# Side-chain swaps in a minibinder against a bacterial PTS EIIA domain

Target, a bacterial PTS EIIA type-2 domain-containing protein: MKLYELLSESGFIVDLKSKKKNEILKNMVSLLAKKNDFDEEEVLNGIMTRESIMSTGLGQGVAIPHTKAKSAKKVIVGFARFKNGIDFDAIDGEPVHLVFMVIVPQDATMSQIKILARISRLLKHNYIRERLKTQKTKEEILGFIMEEEERHLPH

Starting binder, 68 residues: MKIKEIKKEAKEIQKRFEEDLEEMFEFIEEFGDEDNQPDRLQVFRFMMVDLKEDFKEEEKEAIKKAKK

The predicted pose of the binder on its target:
């Protein structure tokens, strides 16, 4: 399972205008629901419930909101970017610039922990986080992610 | 419901939980780099939220399966 394939096939989004955390999460779910066959209300409720327990803003400008959903048929990953940062209640108290939303089927054989770990392993590199903020097009973002994923996570 | 089937479901839950624990420790070890040393206790708490929810869901499914 490759992150760039998930983003290319079922995800994306890119630059959102929303500035409030809950609006951002709602808009990301809505946009992903236009490309994917899942129950928007179920997924949004799952995202909000997980977020209410403990913020998925792990620090260094990155958040990974996620949920399992019975209505999801496959793993879905969306990516949103915020040049000026947003208040995501991140655990390090800093603004978030990069949001990777992950939706996992309830009966998936792969643990959502493994998907979160793959995203985090890629995003721990500062130069990757910085370049994702400044890529100009969806195609450049996907190409960059593909190159770095192959370099750092070959399997 | 047979005790043998309940024990089987319980052992499969335990196995999956232990696999998820191992993945969690790998995640914690690999999170951050030389220029950024995150609060690993907070990363642990982050992962435990999902691990506990997965365990609860597997327990529910195992009970449902055993009643069948």

On the target, one side of the site was a helical stretch bearing nonpolar M110, I113, L116 and A117 alongside basic K114, R121 and K124. The other comprised helical R50 and I53, the M54–Q60 loop, and strand residues H66 and K68. The binder lay against both with two helices joined by a loop. Every structure described here, and every gain, loss or tie in binding, was computed rather than measured.

## Helix 1 and the middle of helix 2

The binder with E26M was predicted to bind about as avidly as the starting design. In helix 1, E26 had formed a salt bridge with target R121, which methionine only grazed. That bridge appeared dispensable, perhaps because binder E23 and E30 also paired with the arginine. The start remained the running best.

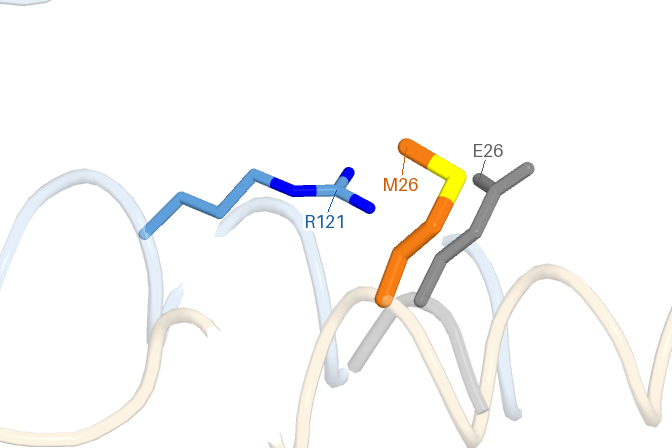
E26M beside target R121, with the old side chain gray, the new one orange and target residues blue. Dashes in these pictures mark polar contacts in a single prediction; a bond that most other predictions lack is treated as absent in the text.

E23I+E30D+E57M was binding-neutral in the prediction and was not kept. Binder I23 still packed on target I113 and K114 but could not pair with R121, whereas the shorter D30 preserved that position's bridge to R121. In helix 2, M57 replaced a hydrogen bond to target Q106 with packing.

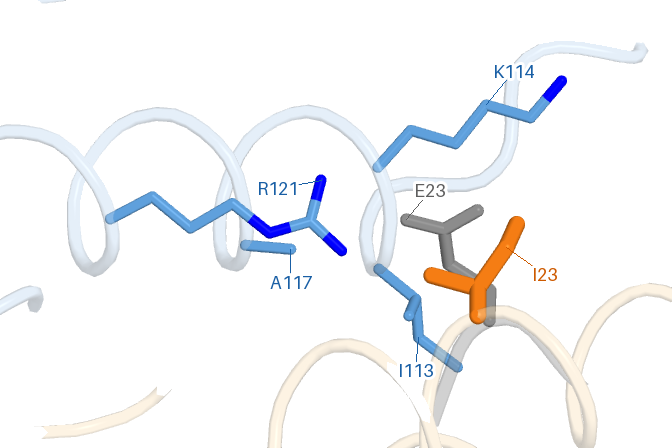
E23I with target I113, K114, A117 and R121.

The E30F+F46V+V49F mutant looked like a step backward in predicted binding and was discarded. No reliable pose emerged. The swaps removed an acid facing target R121, shrank the side chain lying on M54, T56 and L58, and enlarged the one against R50 and I53, but their effects could not be separated.

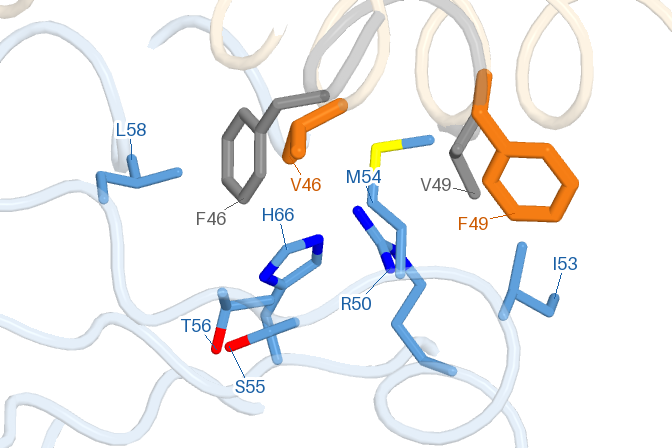
F46V and V49F with target R50, I53, M54, S55, T56, L58 and H66.

With E23D, computed binding was essentially unaffected, and the running best stood. The shorter acid kept its packing on target I113 and K114 and formed a salt bridge with K114 instead of R121, plausibly an even exchange.

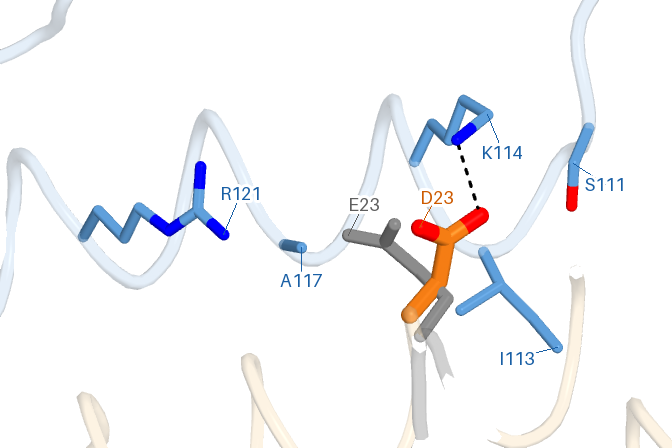
E23D with target S111, I113, K114, A117 and R121.

## The connecting loop and its flanking helices

For K8E+D39M+M47L, predicted binding was higher, and this design became the running best. Binder D39, early in helix 2, had made no steady contact, whereas methionine packed on target L58, Q60, L123 and K124. Binder L47 added target L116 to the existing contact with I113, and position 8 stayed off the interface. The pose shifted, and binder E23 and E26 lost their bridges to R121. Added nonpolar burial probably outweighed those losses, although no swap was made alone.

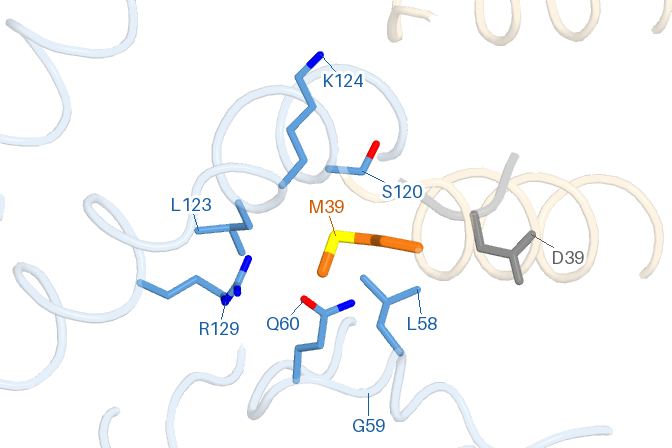
D39M with target L58, G59, Q60, S120, L123, K124 and R129, the old binder laid onto the new pose.

With D20V+V49Q, modelled binding deteriorated, and the pair was dropped. Binder V20 kept target I113 but lost T109, while Q49 kept I53 and M54 but lost R50. Binder F31 also lost its hold on target S120, R121 and K124, so the cost may have arisen away from either swap.

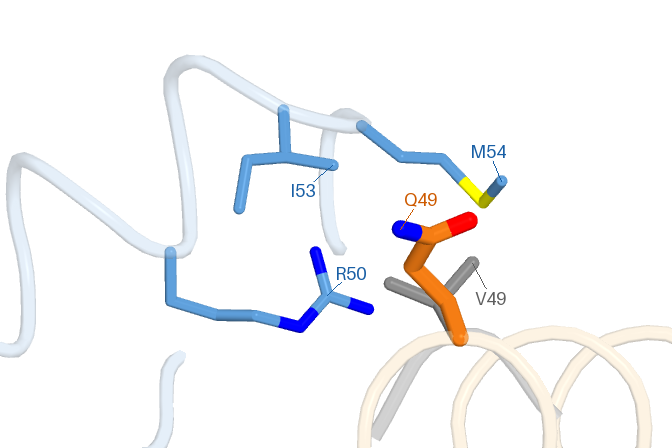
V49Q with target R50, I53 and M54.

The binder with N36D was expected to bind less avidly than the running best, which was retained. This loop asparagine had hydrogen-bonded to target Q60 and the backbone of K124, whereas aspartate only packed on K124. An amide can donate hydrogen bonds and a carboxylate cannot, which may explain why a negative charge did not help even beside a lysine.

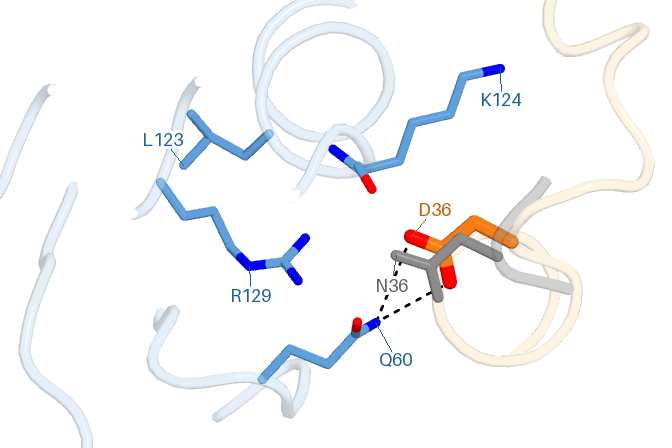
N36D with target Q60, L123, K124 and R129.

E19L+E30L+F31L was a predicted loss for binding and was set aside. The complex could not be placed with confidence. Binder E19 had only brushed target M110, but E30 had paired with R121, and F31 had packed on S120, R121 and K124. The latter swaps were therefore the likelier causes.

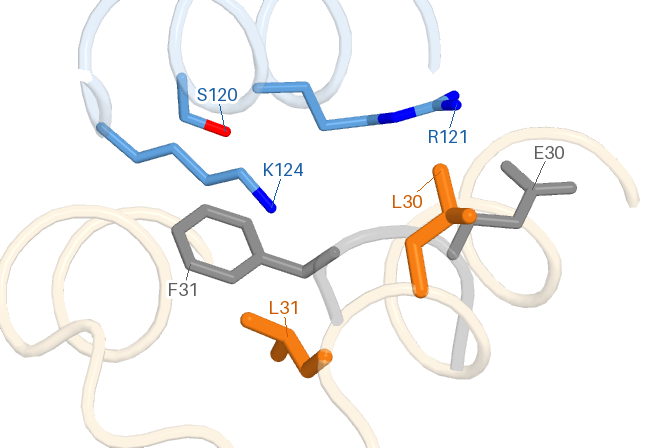
F31L and E30L with target S120, R121 and K124, the variant laid onto the earlier design's pose.

## Helix 2 and the adjoining face of helix 1

The F46I mutant looked like an improvement in computed binding and became the running best. Isoleucine kept the packing on target M54, T56 and I64, gave up S55 and L58, and gained a backbone hydrogen bond with R50. Nearby, binder Q42 bonded to the backbone of target G57, and binder R45 packed on M54. The smaller side chain may have let helix 2 sit more snugly against the target loop.

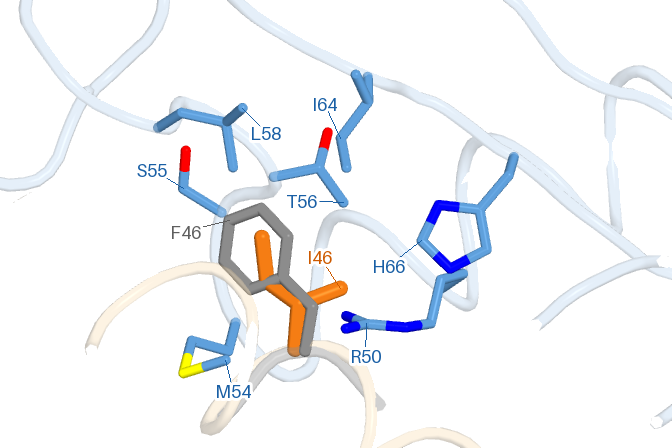
F46I with target R50, M54, S55, T56, L58, I64 and H66.

E23Y+F27D+P38S gave much poorer predicted binding and was rejected. Binder E23 had packed on target M110, I113 and K114, and F27 on A117 and R121, but neither replacement held a steady contact. The bridge from binder E30 to R121 also disappeared. A new hydrogen bond from S38 to target Q60 apparently could not offset this loosening of helix 1.

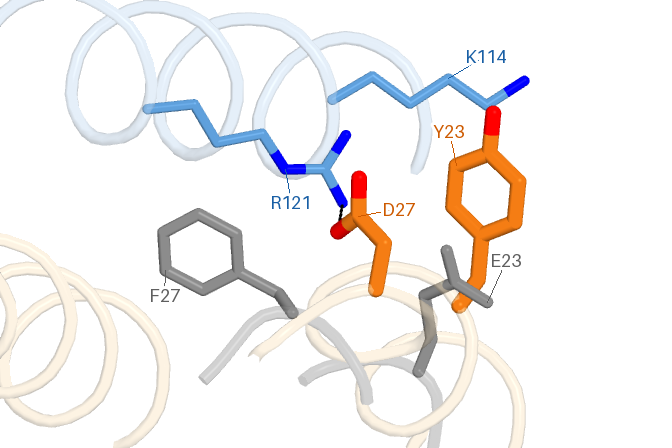
F27D and E23Y with target K114 and R121, the old binder laid onto the new pose.

For E19K+E23V+F27I, modelled binding was steady, and the swaps were not adopted. Binder K19 made no lasting contact, V23 retained only target M110, and I27 packed on I113 and A117. Unlike aspartate in the preceding design, isoleucine kept position 27 engaged, consistent with the nonpolar surface opposite.

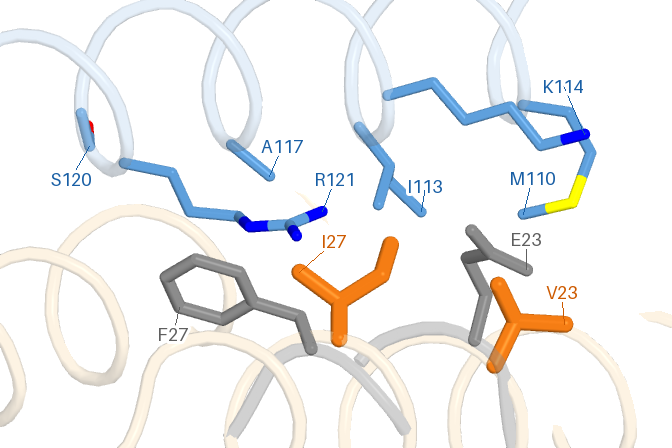
F27I and E23V with target M110, I113, K114, A117, S120 and R121.

With N36F+D50Y+E53I, predicted binding deteriorated sharply, leaving the running best in place. No dependable pose was obtained. The swaps removed the amide of binder N36, the acid with which D50 engaged target R50 and H66, and a glutamate resting on target I53. Losing polar anchors at separate parts of the site was a plausible cause.

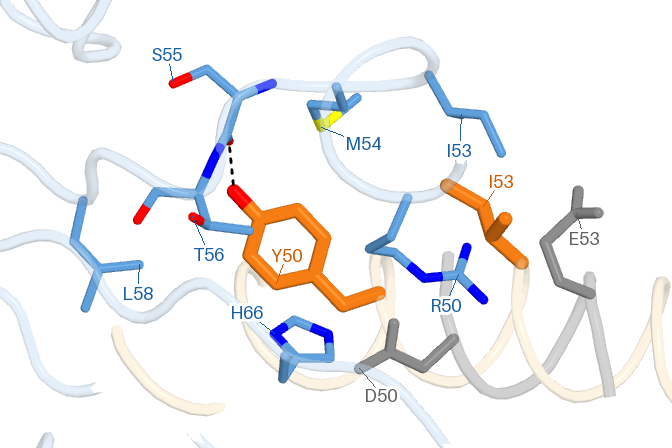
D50Y and E53I with target R50, I53, M54, S55, T56, L58 and H66.

The binder with E23M+M39Y was predicted to bind less avidly and was not carried forward. Binder M23 touched only target M110. Y39 kept target L58 and K124 and gained packing and a hydrogen bond at S120, but lost Q60 and L123. A rigid ring may have fitted there less well than flexible methionine, although the swap at 23 could have contributed.

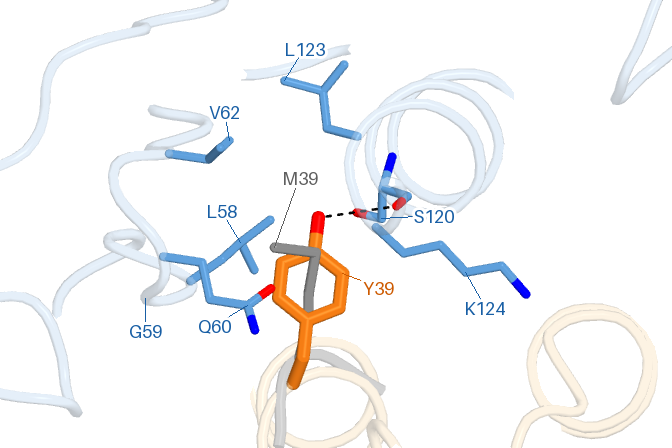
M39Y with target L58, G59, Q60, V62, S120, L123 and K124.

## The centre and margins of the site

V49T was computed to be binding-neutral, so valine stayed. Threonine, similar in shape but more polar, kept the packing on target R50 and lost I53 and M54, suggesting that these contacts contributed little.

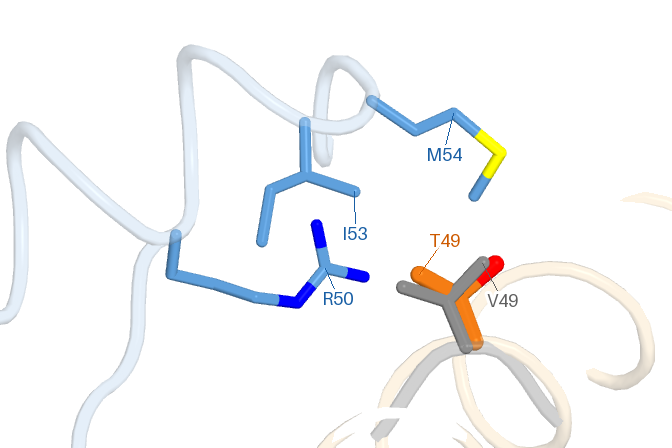
V49T with target R50, I53 and M54.

The D50Y mutant looked like a large step backward in predicted binding and was discarded. Tyrosine gave up the salt bridge to target R50 and the hydrogen bond to H66. It lay instead against K68, T109, Q112 and I113, bonding to the T109 backbone, while binder I46 lost its backbone bond with R50. The broader packing apparently could not replace a well-placed carboxylate, and this swap alone might have explained the earlier result with N36F+D50Y+E53I.

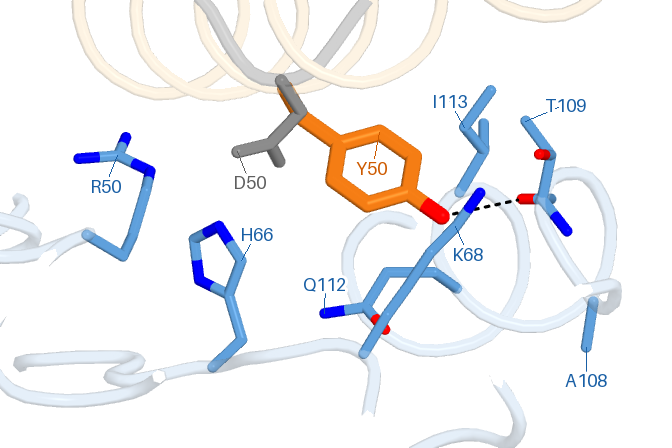
D50Y with target R50, H66, K68, A108, T109, Q112 and I113.

E19F gave poorer modelled binding and was dropped. Where glutamate had grazed target M110, phenylalanine packed on T109. Far from the swap, binder F31 and D35 lost contacts with target K124, and Q42 lost its bond to G57. The local contacts did not explain the decline.

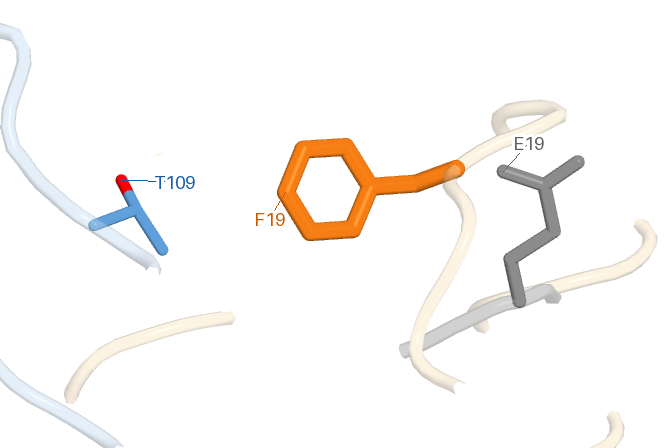
E19F with target T109, the old binder laid onto the new pose.

For M39G, predicted binding was far lower, and methionine was retained. Glycine lost the packing on target Q60, L123 and K124 and scarcely reached L58, while binder F31, N36 and Q42 also lost contacts. This supported methionine as an anchor, although glycine may also have destabilized helix 2.

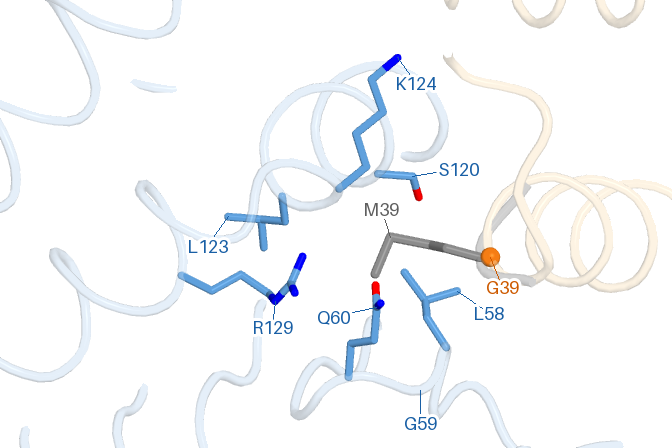
M39G with target L58, G59, Q60, S120, L123, K124 and R129.

## The surface around target I113 and A117

With F27I+V43L, computed binding improved, giving a new running best. Binder I27 packed on target I113 and K114 instead of A117 and R121, while L43 kept S120 and exchanged L58 for A117. Binder I46 regained target L58, and L51 reached I113. The two helices seemed to share this surface more effectively. F27I had appeared in a neutral design, but with other partners, so neither swap could be credited alone.

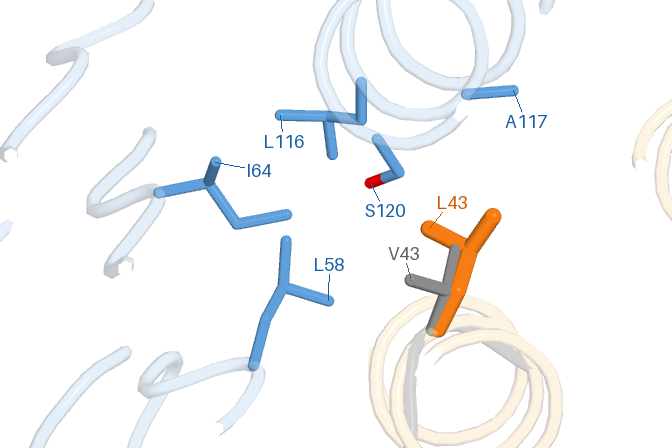
V43L with target L58, I64, L116, A117 and S120.

The binder with D20S+L51I+D54A was expected to bind more avidly than the running best and replaced it. Binder S20 remained marginal, and I51 kept the contact with target I113. A54 packed on target T109, surrendering a hydrogen bond to it and a salt bridge with K68. Elsewhere, binder I27 reached target A117, and Q42 bonded to the S55 backbone. Shedding acids near a largely uncharged surface may have eased its burial, but the contacts did not single out a cause.

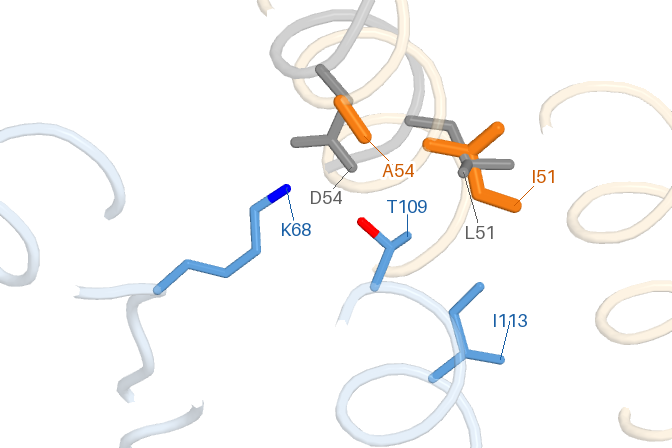
D54A and L51I with target K68, T109 and I113.

## The assembled interface

The best design overall carried K8E+D20S+F27I+D39M+V43L+F46I+M47L+L51I+D54A. It had a confidently modelled interface and was predicted to bind far better than the start.

Final sequence: MKIKEIKEEAKEIQKRFEESLEEMFEIIEEFGDEDNQPMRLQLFRILMVDIKEAFKEEEKEAIKKAKK

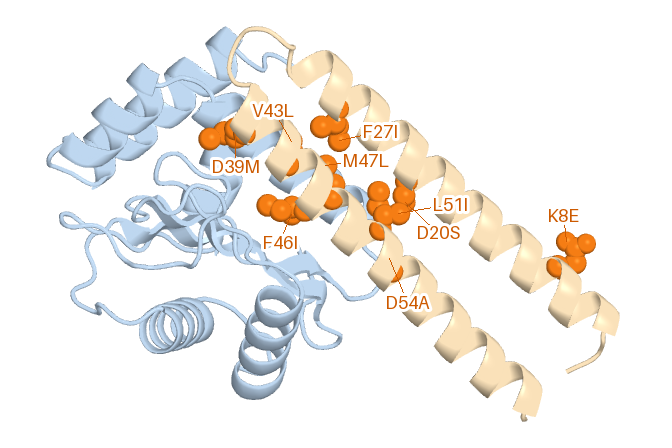
The whole final complex, with the target pale blue, the binder pale orange and side chains differing from the start as orange spheres.

The predictions favored an aliphatic core on the binder: methionine at 39 against target L58, L123 and K124, and isoleucine at 46 against M54, T56 and I64. Leucine or isoleucine at 27, 43, 47 and 51 covered the target surface from I113 to S120, although these residues were adopted only in combinations.

Around that core, the models favored an amide at binder 36 for target Q60 and the K124 backbone, and an acid at 50 for target R50 and H66. An acid at 30 and phenylalanine at 31, facing target R121 and K124, appeared worth keeping on less direct evidence. Binder 23 and 26 tolerated some change, and 49 accepted threonine.

The predictions argued most strongly against glycine at binder 39 and tyrosine at 50, and also against aspartate at 36 and phenylalanine at 19. Aspartate at 27 and tyrosine at 39 were suspect, though neither was tried alone. Overall, they favored well-fitted aliphatic side chains and specific polar anchors over added aromatic bulk.